Substitutions in a nanobody against a bacterial dienelactone hydrolase

The surface covered by the starting nanobody was formed mostly by two loop-rich stretches of the target, a putative bacterial carboxymethylenebutenolidase (dienelactone hydrolase, DLH). It offered proline rings, exposed backbone groups and arginine side chains. All structures and outcomes here were computed, so each gain or loss in binding is a prediction and was never measured.

Target sequence: MGIVTTVNLSGFADVLDISPGLSAYLARPTAVGPTPPPGDGPSARGLPRPGVIVLHEAWGLDETIRAIADRLAGLGYLALAPDLFSAGGARRCLVATVRAMSSGRGRAFDDIEAARRWLTALPACNGRVGVIGFCLGGGLALLSAGRGFEVAAVNYGPLPRELDASLRAACPVVASYGGRDRTLRGAAGRLSAALGRAGVPHDVKEYPTAGHAFLSARPDGTPSGPRVLHPVLRAAGIGPEPLAAADAWVRIERFLTEHLGA

Starting nanobody: QLQLVESGGGLVQPGGSLRLSCEASGFTVSDYVMGWYRQAPGKQRELVAYIYNNGRIFYADSVKGRFTISRDNAKNTVYLQMNSLRPEDTAIYYCAKLDFPGLLPDAYYWGKGTPVTVSS

The predicted pose of the binder on its target:
């Protein structure tokens, strides 16, 4: 069994306040050891790392999102998942966030910028930060692509009404969509075409057998959200699809390495 | 084997300038985070500036705008240009090789230091 990279609540700042009224989950790579080997080689304890902001789904900062942040930390990134529902109750914050996504303005984007600034200010961060988002967070990641990030990974994210305008000066984009996702029919094609028009480096893929949220698995492989809803989500074709998820992660990891490092 | 040799310290009047040099041997400075710390008599050693392997730079608030860190990769040397010096800048200045075992820097290899005195 290899070393399990787990952020210990008592040993690492698992959940912390990164600005007034904003909590976040931080996952970081395991330290290599207490002391580098004697000699002239590179430090075994580590160099500063790039960061990734992780934007959660409508369920908030849950087990699935923490596991995704932990995965990115295992790849060598400083992964920070802001709780976009910090300002109030989940329902009120969800409505405000959907409204912000429509307008391209609002508390959600202020929180994303605060998270980006907080992460870039860490001495352990090398100053390069990407953004990845899922569902609701996928739409926010896409809208954030032109807002100081080195790379954006968009997963089943809704497209903005003014797509071409939103992509001006966008960073490189990797995007993943399910072909059976009725809520996002044609989104992959429209996004790919718009990114092409904008001259943005990109990798957009639609998975014919996958529905919505096909990357969004709990650690045990089950769908995100309340377990009581799993039969309904399954009937609607929403939830993890392992083969599509595995391929999408290979594409995401390669794209992050190319445009962000780590 | 590994060595960090600081030079360029000395006595200077307030408002004056000094340029510290840190010549490294046994490793390539551009592969690592290099920094300057200082320690006044009876005080804790404190951060002055870092230059990251990718070129990113950090300054302590107390020196921002007055000090400039740089490096010359061909000479394997890190510099600290100190302008508008004040009596509170009086300290022994240490070059350091750093890593990041957690969220904060850890200076795990030091030079012997070069004294700087700012005095009328």
């Amino acid at each position: 069994m290899g070393i399990v990279t787990t952020v210990n609540l008592s040993g690492f700042a698992d959940v912390l306040d990164i600005s007034p009224g904003l909590s976040a989950y931080l996952a970081r790579p395991t330290a290599v050891g207490p002391t580098p080997p004697p000699g002239d080689g590179p430090s075994a304890r580590g160099l500063p790392r790039p960061g990734v902001i992780v934007l959660h789904e409508a369920w908030g900062l849950d087990e699935t999102i923490r596991a995704i942040a932990d995965r990115l930390a295992g790849l060598g990134y400083l992964a920070l998942a802001p709780d976009l529902f910090s300002a109030g109750g989940a329902r009120r914050c969800l409505v405000a966030t959907v409204r912000a996504m429509s307008s391209g303005r609002g508390r959600a984007f202020d929180d994303i910028e605060a998270a980006r600034r907080w992460l870039t200010a860490l001495p352990a961060c090398n100053g390069r930060v990407g953004v990845i988002g899922f569902c609701l967070g996928g739409g926010l990641a896409l809208l954030s692509a032109g807002r100081g990030f080195e790379v954006a990974a968009v997963n089943y994210g809704p497209l903005p009404r003014e797509l071409d305008a939103s992509l001006r000066a966008a960073c490189p984009v990797v995007a993943s969509y399910g072909g059976r996702d009725r809520t996002l029919r044609g989104a992959a094609g429209r996004l790919s075409a718009a990114l092409g028009r904008a001259g943005v480096p990109h990798d957009v893929k639609e998975y014919p057998t996958a529905g919505h949220a096909f990357l969004s698995a709990r650690p045990d492989g089950t769908p995100s959200g309340p377990r009581v809803l799993h039969p309904v989500l399954r009937a609607a074709g929403i939830g993890p699809e392992p083969l599509a998820a595995a391929d999408a992660w290979v594409r995401i990891e390669r794209f992050l390495t190319e445009h962000l490092g780590a | 084997q590994l060595q960090l040799v600081e030079s360029g310290g000395g006595l200077v009047q307030p408002g004056g300038s000094l340029r510290l040099s840190c010549e490294a041997s046994g490793f390539t400075v551009s592969d690592y985070v290099m920094g300057w710390y200082r320690q006044a008599p009876g005080k804790q050693r404190e951060l002055v500036a870092y230059i990251y392997n990718n070129g990113r730079i950090f300054y302590a608030d107390s020196v921002k705008g007055r000090f400039t860190i740089s490096r010359d990769n061909a000479k394997n040397t890190v510099y600290l240009q100190m302008n508008s010096l004040r009596p509170e800048d009086t300290a022994i200045y240490y070059c350091a090789k750093l890593d990041f075992p957690g969220l904060l820097p850890d200076a795990y290899y030091w030079g012997k230091g070069t004294p700087v005195t700012v005095s009328s």

Residues are numbered sequentially along each chain, without an antibody numbering scheme. Each mutant was made from, and compared with, the best design up to that point, called the parent.

Mutant 1. G26H in CDR1 was combined with F100M in CDR3. Gly26 had no lasting contact with the target, whereas Phe100 lay against target Pro48, Pro123 and Ala124 and shared a backbone hydrogen bond with Gly46. The pair was predicted to weaken binding greatly and was dropped. The mutant could not be placed reliably on the target. A flexible methionine may be a poor substitute for a flat ring among prolines, although losing the glycine could also have disturbed CDR1.

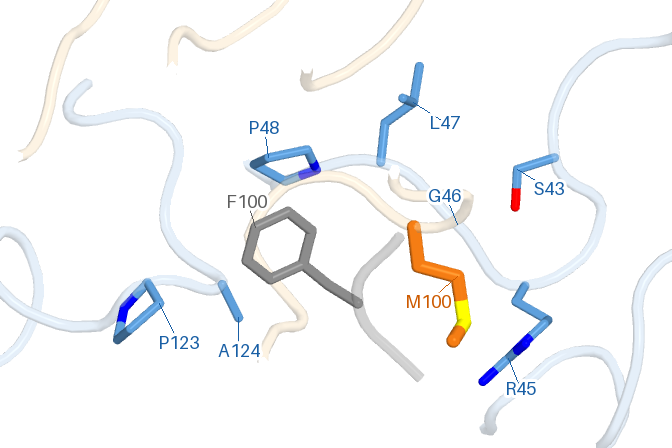
F100M, overlaid on the parent's pose near target Gly46, Pro48, Pro123 and Ala124, with the old side chain gray, the new one orange and target residues blue. Dashes in these pictures mark polar contacts in a single prediction; the discussion ignores those that don't recur across predictions.

Mutant 2. F58R replaced a CDR2 phenylalanine that made no consistent contact with the target. The modelled interaction got much weaker, and the parent was kept. No dependable binding geometry emerged, so the contacts did not explain the result.

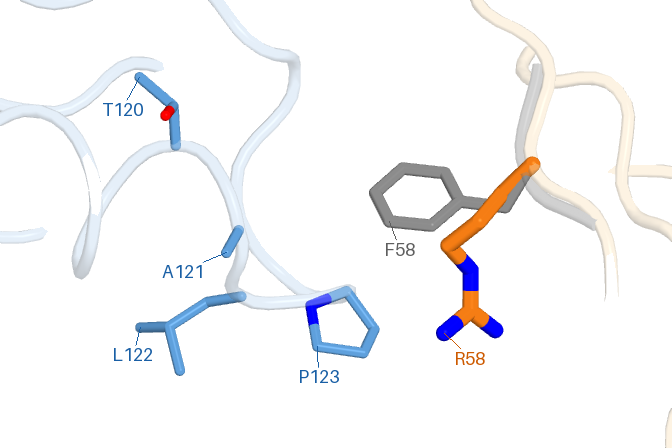
F58R, overlaid on the parent's pose beside target Thr120, Ala121, Leu122 and Pro123.

Mutant 3. D99Y changed a CDR3 aspartate that rested against target Arg45 and formed a salt bridge with it. The modelled interface improved, and this mutant became the parent. Tyr99 lay along target Val32, Gly33, Pro34 and Gly46. Nanobody Pro101 gained a backbone hydrogen bond with target Val32, and nanobody Asp31 and Tyr32 picked up contacts with Arg45, while Pro105 left target Pro123. The larger aromatic side chain probably brought another target loop within reach, outweighing a salt bridge that may have been worth little on an exposed surface.

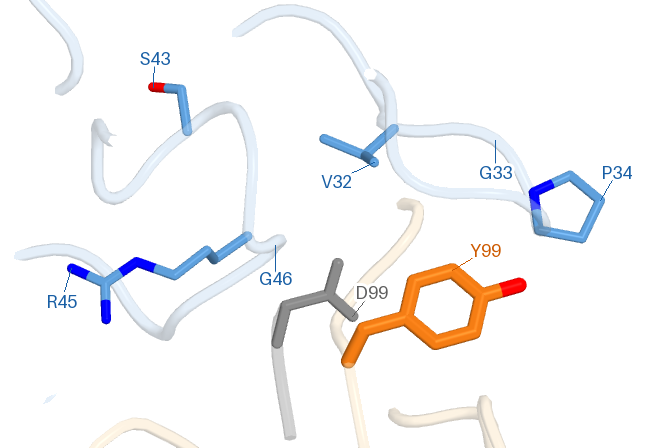
D99Y with target Val32, Gly33, Pro34, Arg45 and Gly46.

Mutant 4. L103Y altered a CDR3 leucine that, in the starting design, touched target Arg28 and made a backbone hydrogen bond with Ala124. This mutant was predicted to bind far more weakly and was set aside. Its position on the target was uncertain. One possibility is that the longer, rigid ring did not fit where the leucine had sat.

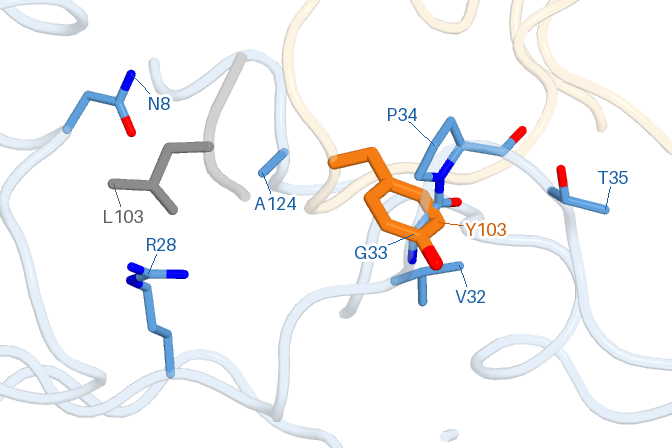
L103Y, overlaid on the parent's pose near target Asn8, Arg28, Val32 and Ala124.

Mutant 5. F58R in CDR2 was paired with L104F in CDR3. Phe58 had no regular partner, and Leu104 touched target Val4 and Asn8. Together the substitutions were predicted to strengthen binding, and both were carried forward. Arg58 hydrogen-bonded to the backbone of target Ala121, and both new side chains met target Pro123. Nanobody Pro105 returned to that proline and Leu103 reached target Leu122, although Tyr99 lost target Gly33 and Tyr108 lost a hydrogen bond to target Arg45. Closer packing around Pro123 was the likely benefit. F58R had fared badly alone, so its effect may have depended on Tyr99 or Phe104, and neither new residue could be credited separately.

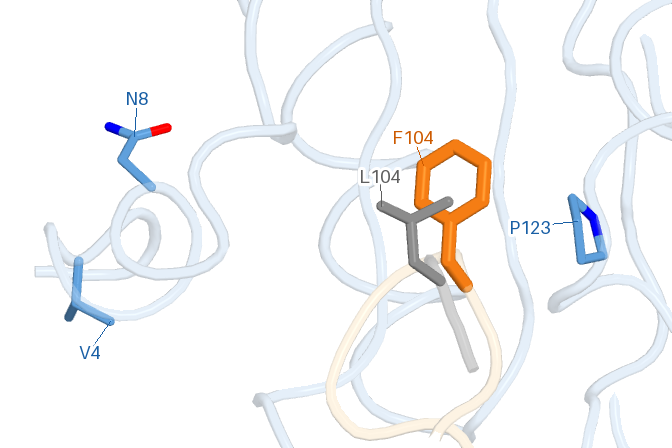
L104F with target Val4, Asn8 and Pro123.

Mutant 6. R56Y in CDR2 came with D106E in CDR3. Arg56 hydrogen-bonded to the backbone of target Thr120 and Cys125 and leaned on Asn126 and Gly127, while Asp106 by now had no stable contact. The modelled interaction got stronger, making this the new parent. Tyr56 still covered Asn126 and Gly127, and Glu106 found no partner. Nanobody Arg58 gained hydrogen bonds to the backbone of target Thr120 and Leu122, and Asn54 settled against target Asn126. This suggested a division of labour, with a ring covering the target loop and a single arginine serving its backbone carbonyls.

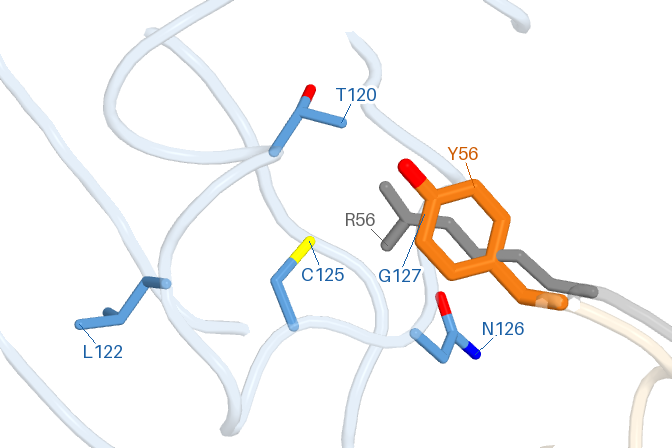
R56Y with target Thr120, Leu122, Cys125, Asn126 and Gly127.

Mutant 7. Y52N replaced a CDR2 tyrosine that contacted target Pro48 and Asn126 and hydrogen-bonded to the backbone of Pro123. The modelled interface deteriorated sharply, and the substitution was not kept. Asn52 retained only Pro48. Nanobody Tyr50 took over the hydrogen bond and a few other contacts appeared, but Asp31 and Tyr32 came away from target Arg45, and Tyr99 from target Gly46. Asparagine was probably too short to bridge the two target loops as tyrosine had.

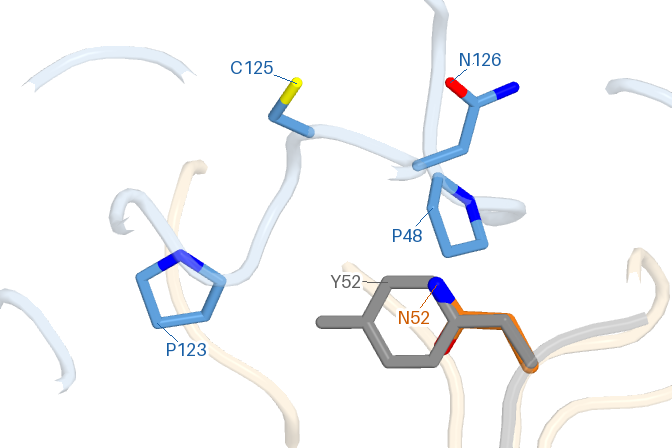
Y52N with target Pro48, Pro123, Cys125 and Asn126.

Mutant 8. Y32P in CDR1 and F100L in CDR3 were made together. Tyr32 lay against target Arg45, and Phe100 held its contacts with target Gly46, Pro48, Pro123 and Ala124. Much weaker binding was predicted, so the parent stayed. The model gave no trustworthy arrangement of the complex. Proline may have distorted CDR1, and leucine, like methionine earlier, lacked the aromatic face of Phe100, but the two effects could not be separated.

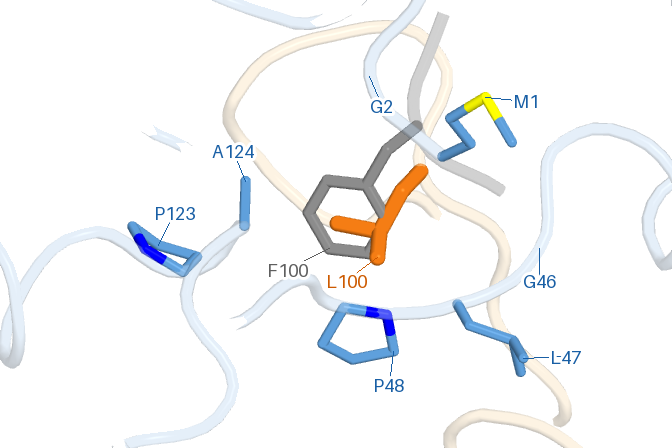
F100L with target Gly46, Leu47, Pro48, Pro123 and Ala124.

Mutant 9. N53V and Y56N both fell in CDR2, where Asn53 touched target Leu47 and Tyr56 covered target Asn126 and Gly127. The modelled interaction became far weaker, and neither was retained. Val53 only grazed Leu47, and Asn56 made a hydrogen bond to the Asn126 backbone in place of the ring's packing. The nanobody shifted, losing the packing of Asp31 and Tyr32 against target Arg45 and of Asn54 against target Asn126. The new hydrogen bond apparently did not make up for the surface given up.

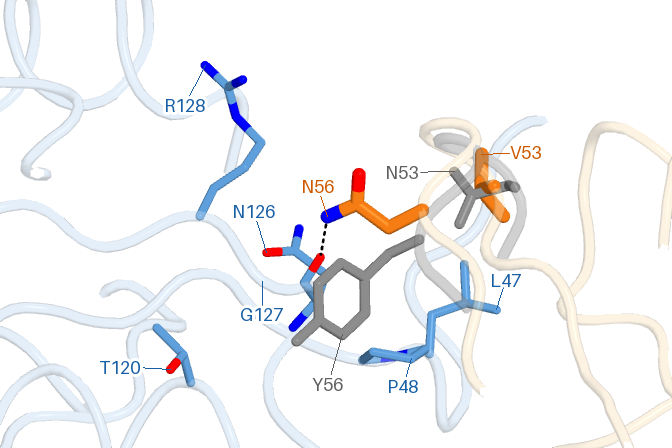
N53V and Y56N with target Leu47, Pro48, Asn126 and Gly127.

Mutant 10. Y32S and Y56L replaced the CDR1 tyrosine on target Arg45 and the CDR2 tyrosine on target Asn126 and Gly127. Predicted binding was essentially unchanged, and the parent remained. Ser32 had no persistent contact, while Leu56 still reached Asn126. Nanobody Asp31, Asn53 and Asn54 lost their packing against target Arg45, Leu47 and Asn126, respectively. Those contacts may have been dispensable, and leucine a workable nonpolar replacement at position 56, though opposing effects could also have cancelled.

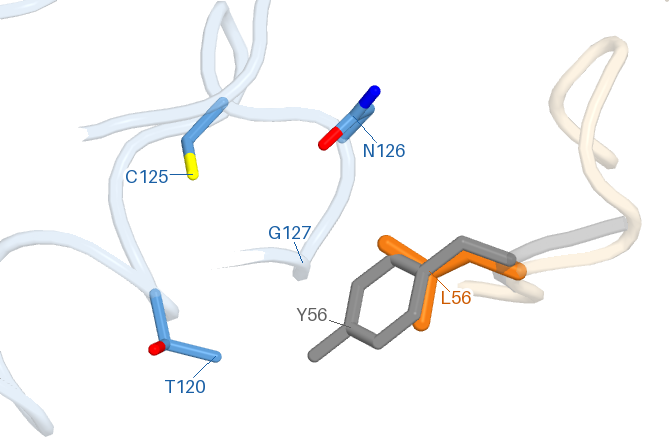
Y56L with target Thr120, Cys125, Asn126 and Gly127.

Mutant 11. Y32Q in CDR1 was joined by L103W in CDR3. Tyr32 contacted target Arg45, and Leu103 now sat among target Val7, Arg28, Leu122 and Ala124. The mutant was predicted to bind much more weakly and was discarded. Trp103 kept the backbone hydrogen bond to Ala124 and reached target Leu9, Leu26 and Leu78, but no longer packed against Val7 or Ala124. Gln32 only brushed target Asp40 and Leu47, while nanobody Asp31 lost target Arg45 and Tyr99 lost target Pro34. Since the previous mutant had tolerated losing Tyr32, the bulky indole was the likelier cause, perhaps by displacing CDR3.

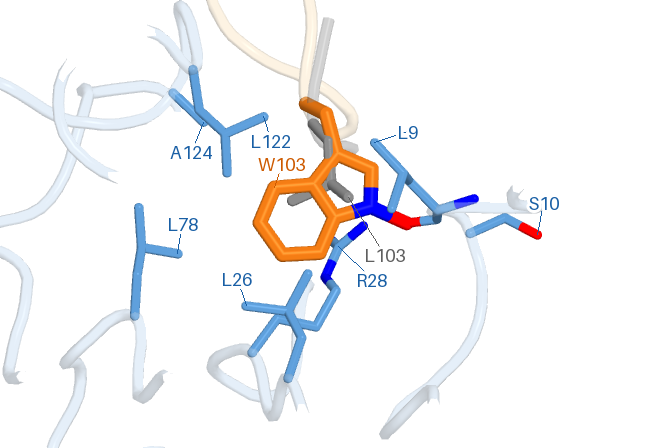
L103W with target Leu9, Leu26, Arg28, Leu78, Leu122 and Ala124.

Mutant 12. Y56R put the original arginine in place of the CDR2 tyrosine lying over target Asn126 and Gly127. The modelled interaction got weaker, and tyrosine was retained. Arg56 kept that packing and regained its hydrogen bonds to the backbone of target Thr120 and Cys125. However, nanobody Arg58 lost its own bond to Cys125, and Asn54 no longer packed against Asn126. The neighbouring arginines probably competed for the same stretch of backbone. This single reversal supported a real contribution from Tyr56 in mutant 6.

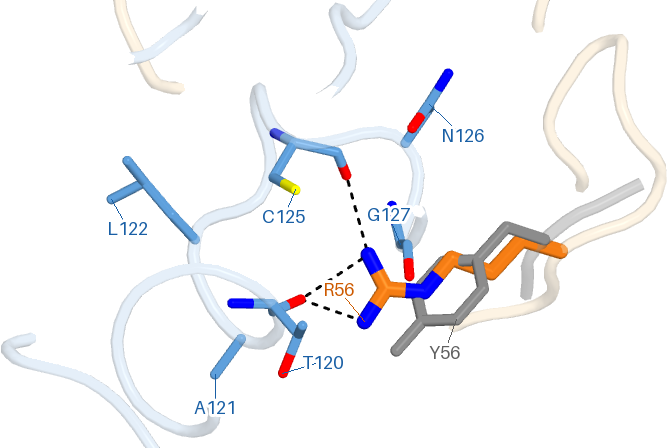
Y56R with target Thr120, Cys125, Asn126 and Gly127.

Mutant 13. N54T in CDR2 accompanied L103G in CDR3. Asn54 touched target Asn126 and hydrogen-bonded to its backbone, and Leu103 filled the space among target Val7, Arg28, Leu122 and Ala124. The pair was predicted to weaken binding severely and went no further. No convincing bound position was found. Glycine would have removed the leucine's packing and loosened CDR3, and threonine may have missed the hydrogen bond, so either could have been responsible.

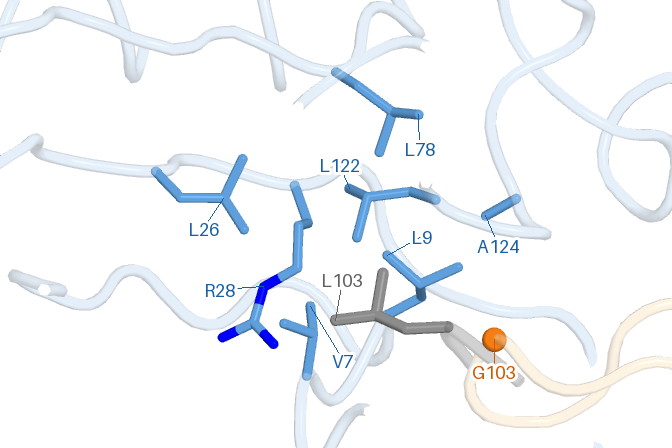
L103G with target Val7, Arg28, Leu122 and Ala124.

Mutant 14. Y56Q exchanged the CDR2 ring on target Asn126 and Gly127 for a glutamine. The modelled interface deteriorated greatly, leaving the parent in place. The complex was too uncertain for new contacts to be read. Taken with the arginine, asparagine and leucine mutants, the result suggested that this position favored a broad nonpolar surface over hydrogen-bonding ability.

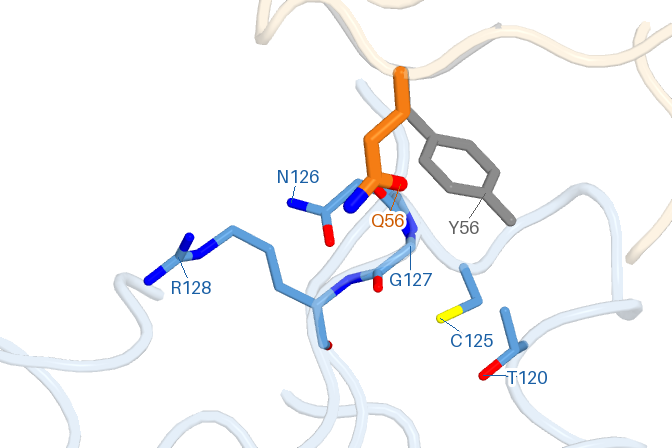
Y56Q, overlaid on the parent's pose near target Cys125, Asn126, Gly127 and Arg128.

Mutant 15. N54L in CDR2 was made with F104T in CDR3. Asn54 was hydrogen-bonded to target Asn126, and Phe104 spanned target Thr5, Thr6, Val7 and Pro123. The modelled interaction got much weaker, and both were rejected. Leu54 and Thr104 made only glancing contact with Asn126 and Pro123, respectively, and nanobody Leu103 lost target Val7. Both substitutions plausibly contributed, since a leucine side chain cannot form a hydrogen bond and threonine is too small to span the same gap.

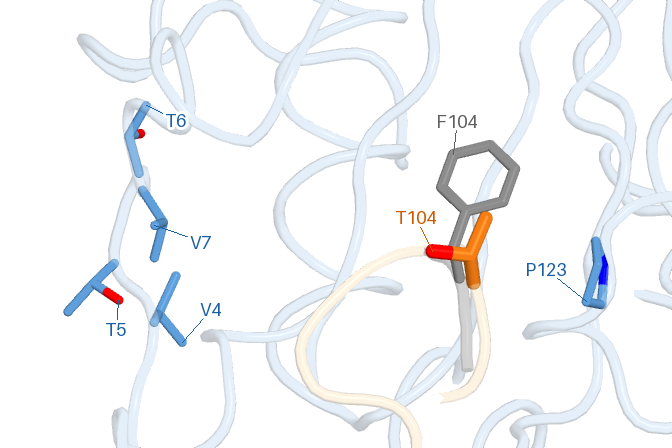
F104T with target Val4, Thr5, Thr6, Val7 and Pro123.

Mutant 16. V33F enlarged a CDR1 valine that rested on target Pro48. The mutant was predicted to bind far more weakly, and valine was kept. Phe33 touched the same proline and gained no other partner, while nanobody Asp31 and Tyr32 lost target Arg45. Those losses had been tolerated in mutant 10, so they did not fully explain the result. The ring may have crowded a spot that valine already filled.

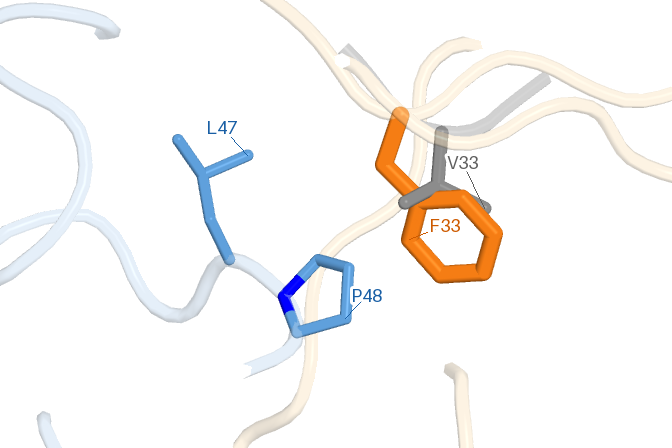
V33F with target Leu47 and Pro48.

The best design overall was mutant 6, which carried R56Y, F58R, D99Y, L104F and D106E. It was predicted to bind much more tightly than the starting nanobody, and its interface was modelled with confidence.

Final nanobody: QLQLVESGGGLVQPGGSLRLSCEASGFTVSDYVMGWYRQAPGKQRELVAYIYNNGYIRYADSVKGRFTISRDNAKNTVYLQMNSLRPEDTAIYYCAKLYFPGLFPEAYYWGKGTPVTVSS

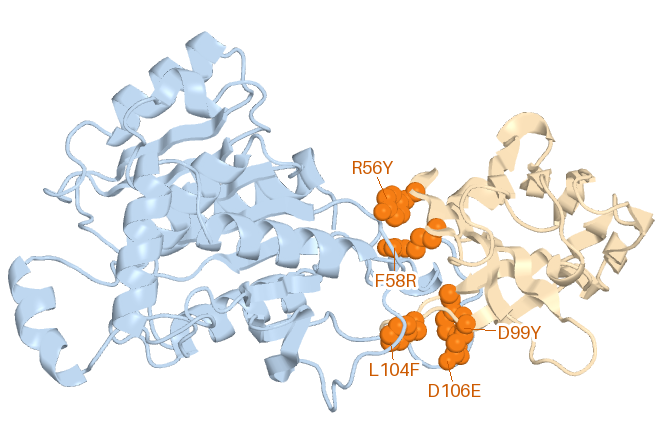
The whole final complex, with the target pale blue, the nanobody pale orange and the side chains that differ from the start as orange spheres.

The predictions favored a binder that surrounded target Pro48 and Pro123 with aromatic and nonpolar side chains and hydrogen-bonded to the target backbone from Thr120 to Asn126. In CDR2, that meant a bridging tyrosine at 52, tyrosine or possibly leucine at 56, and arginine at 58, which was accepted only alongside Tyr99 and Phe104. In CDR3, it meant tyrosine at 99 reaching the loop around target Pro34, and a medium-sized aliphatic residue, leucine, at 103. Phenylalanines at 100 and 104 and asparagines at 53 and 54 also appeared worth keeping, although they were changed only in double mutants. In CDR1, a compact valine suited position 33, while Tyr32 seemed less essential.

The changes to avoid, by these predictions, were extra bulk at 33, a large ring or glycine at 103, a short side chain at 52, and an amide or a second arginine at 56. Reaching more target residues or adding a hydrogen bond was not enough when it disturbed the packing already in place.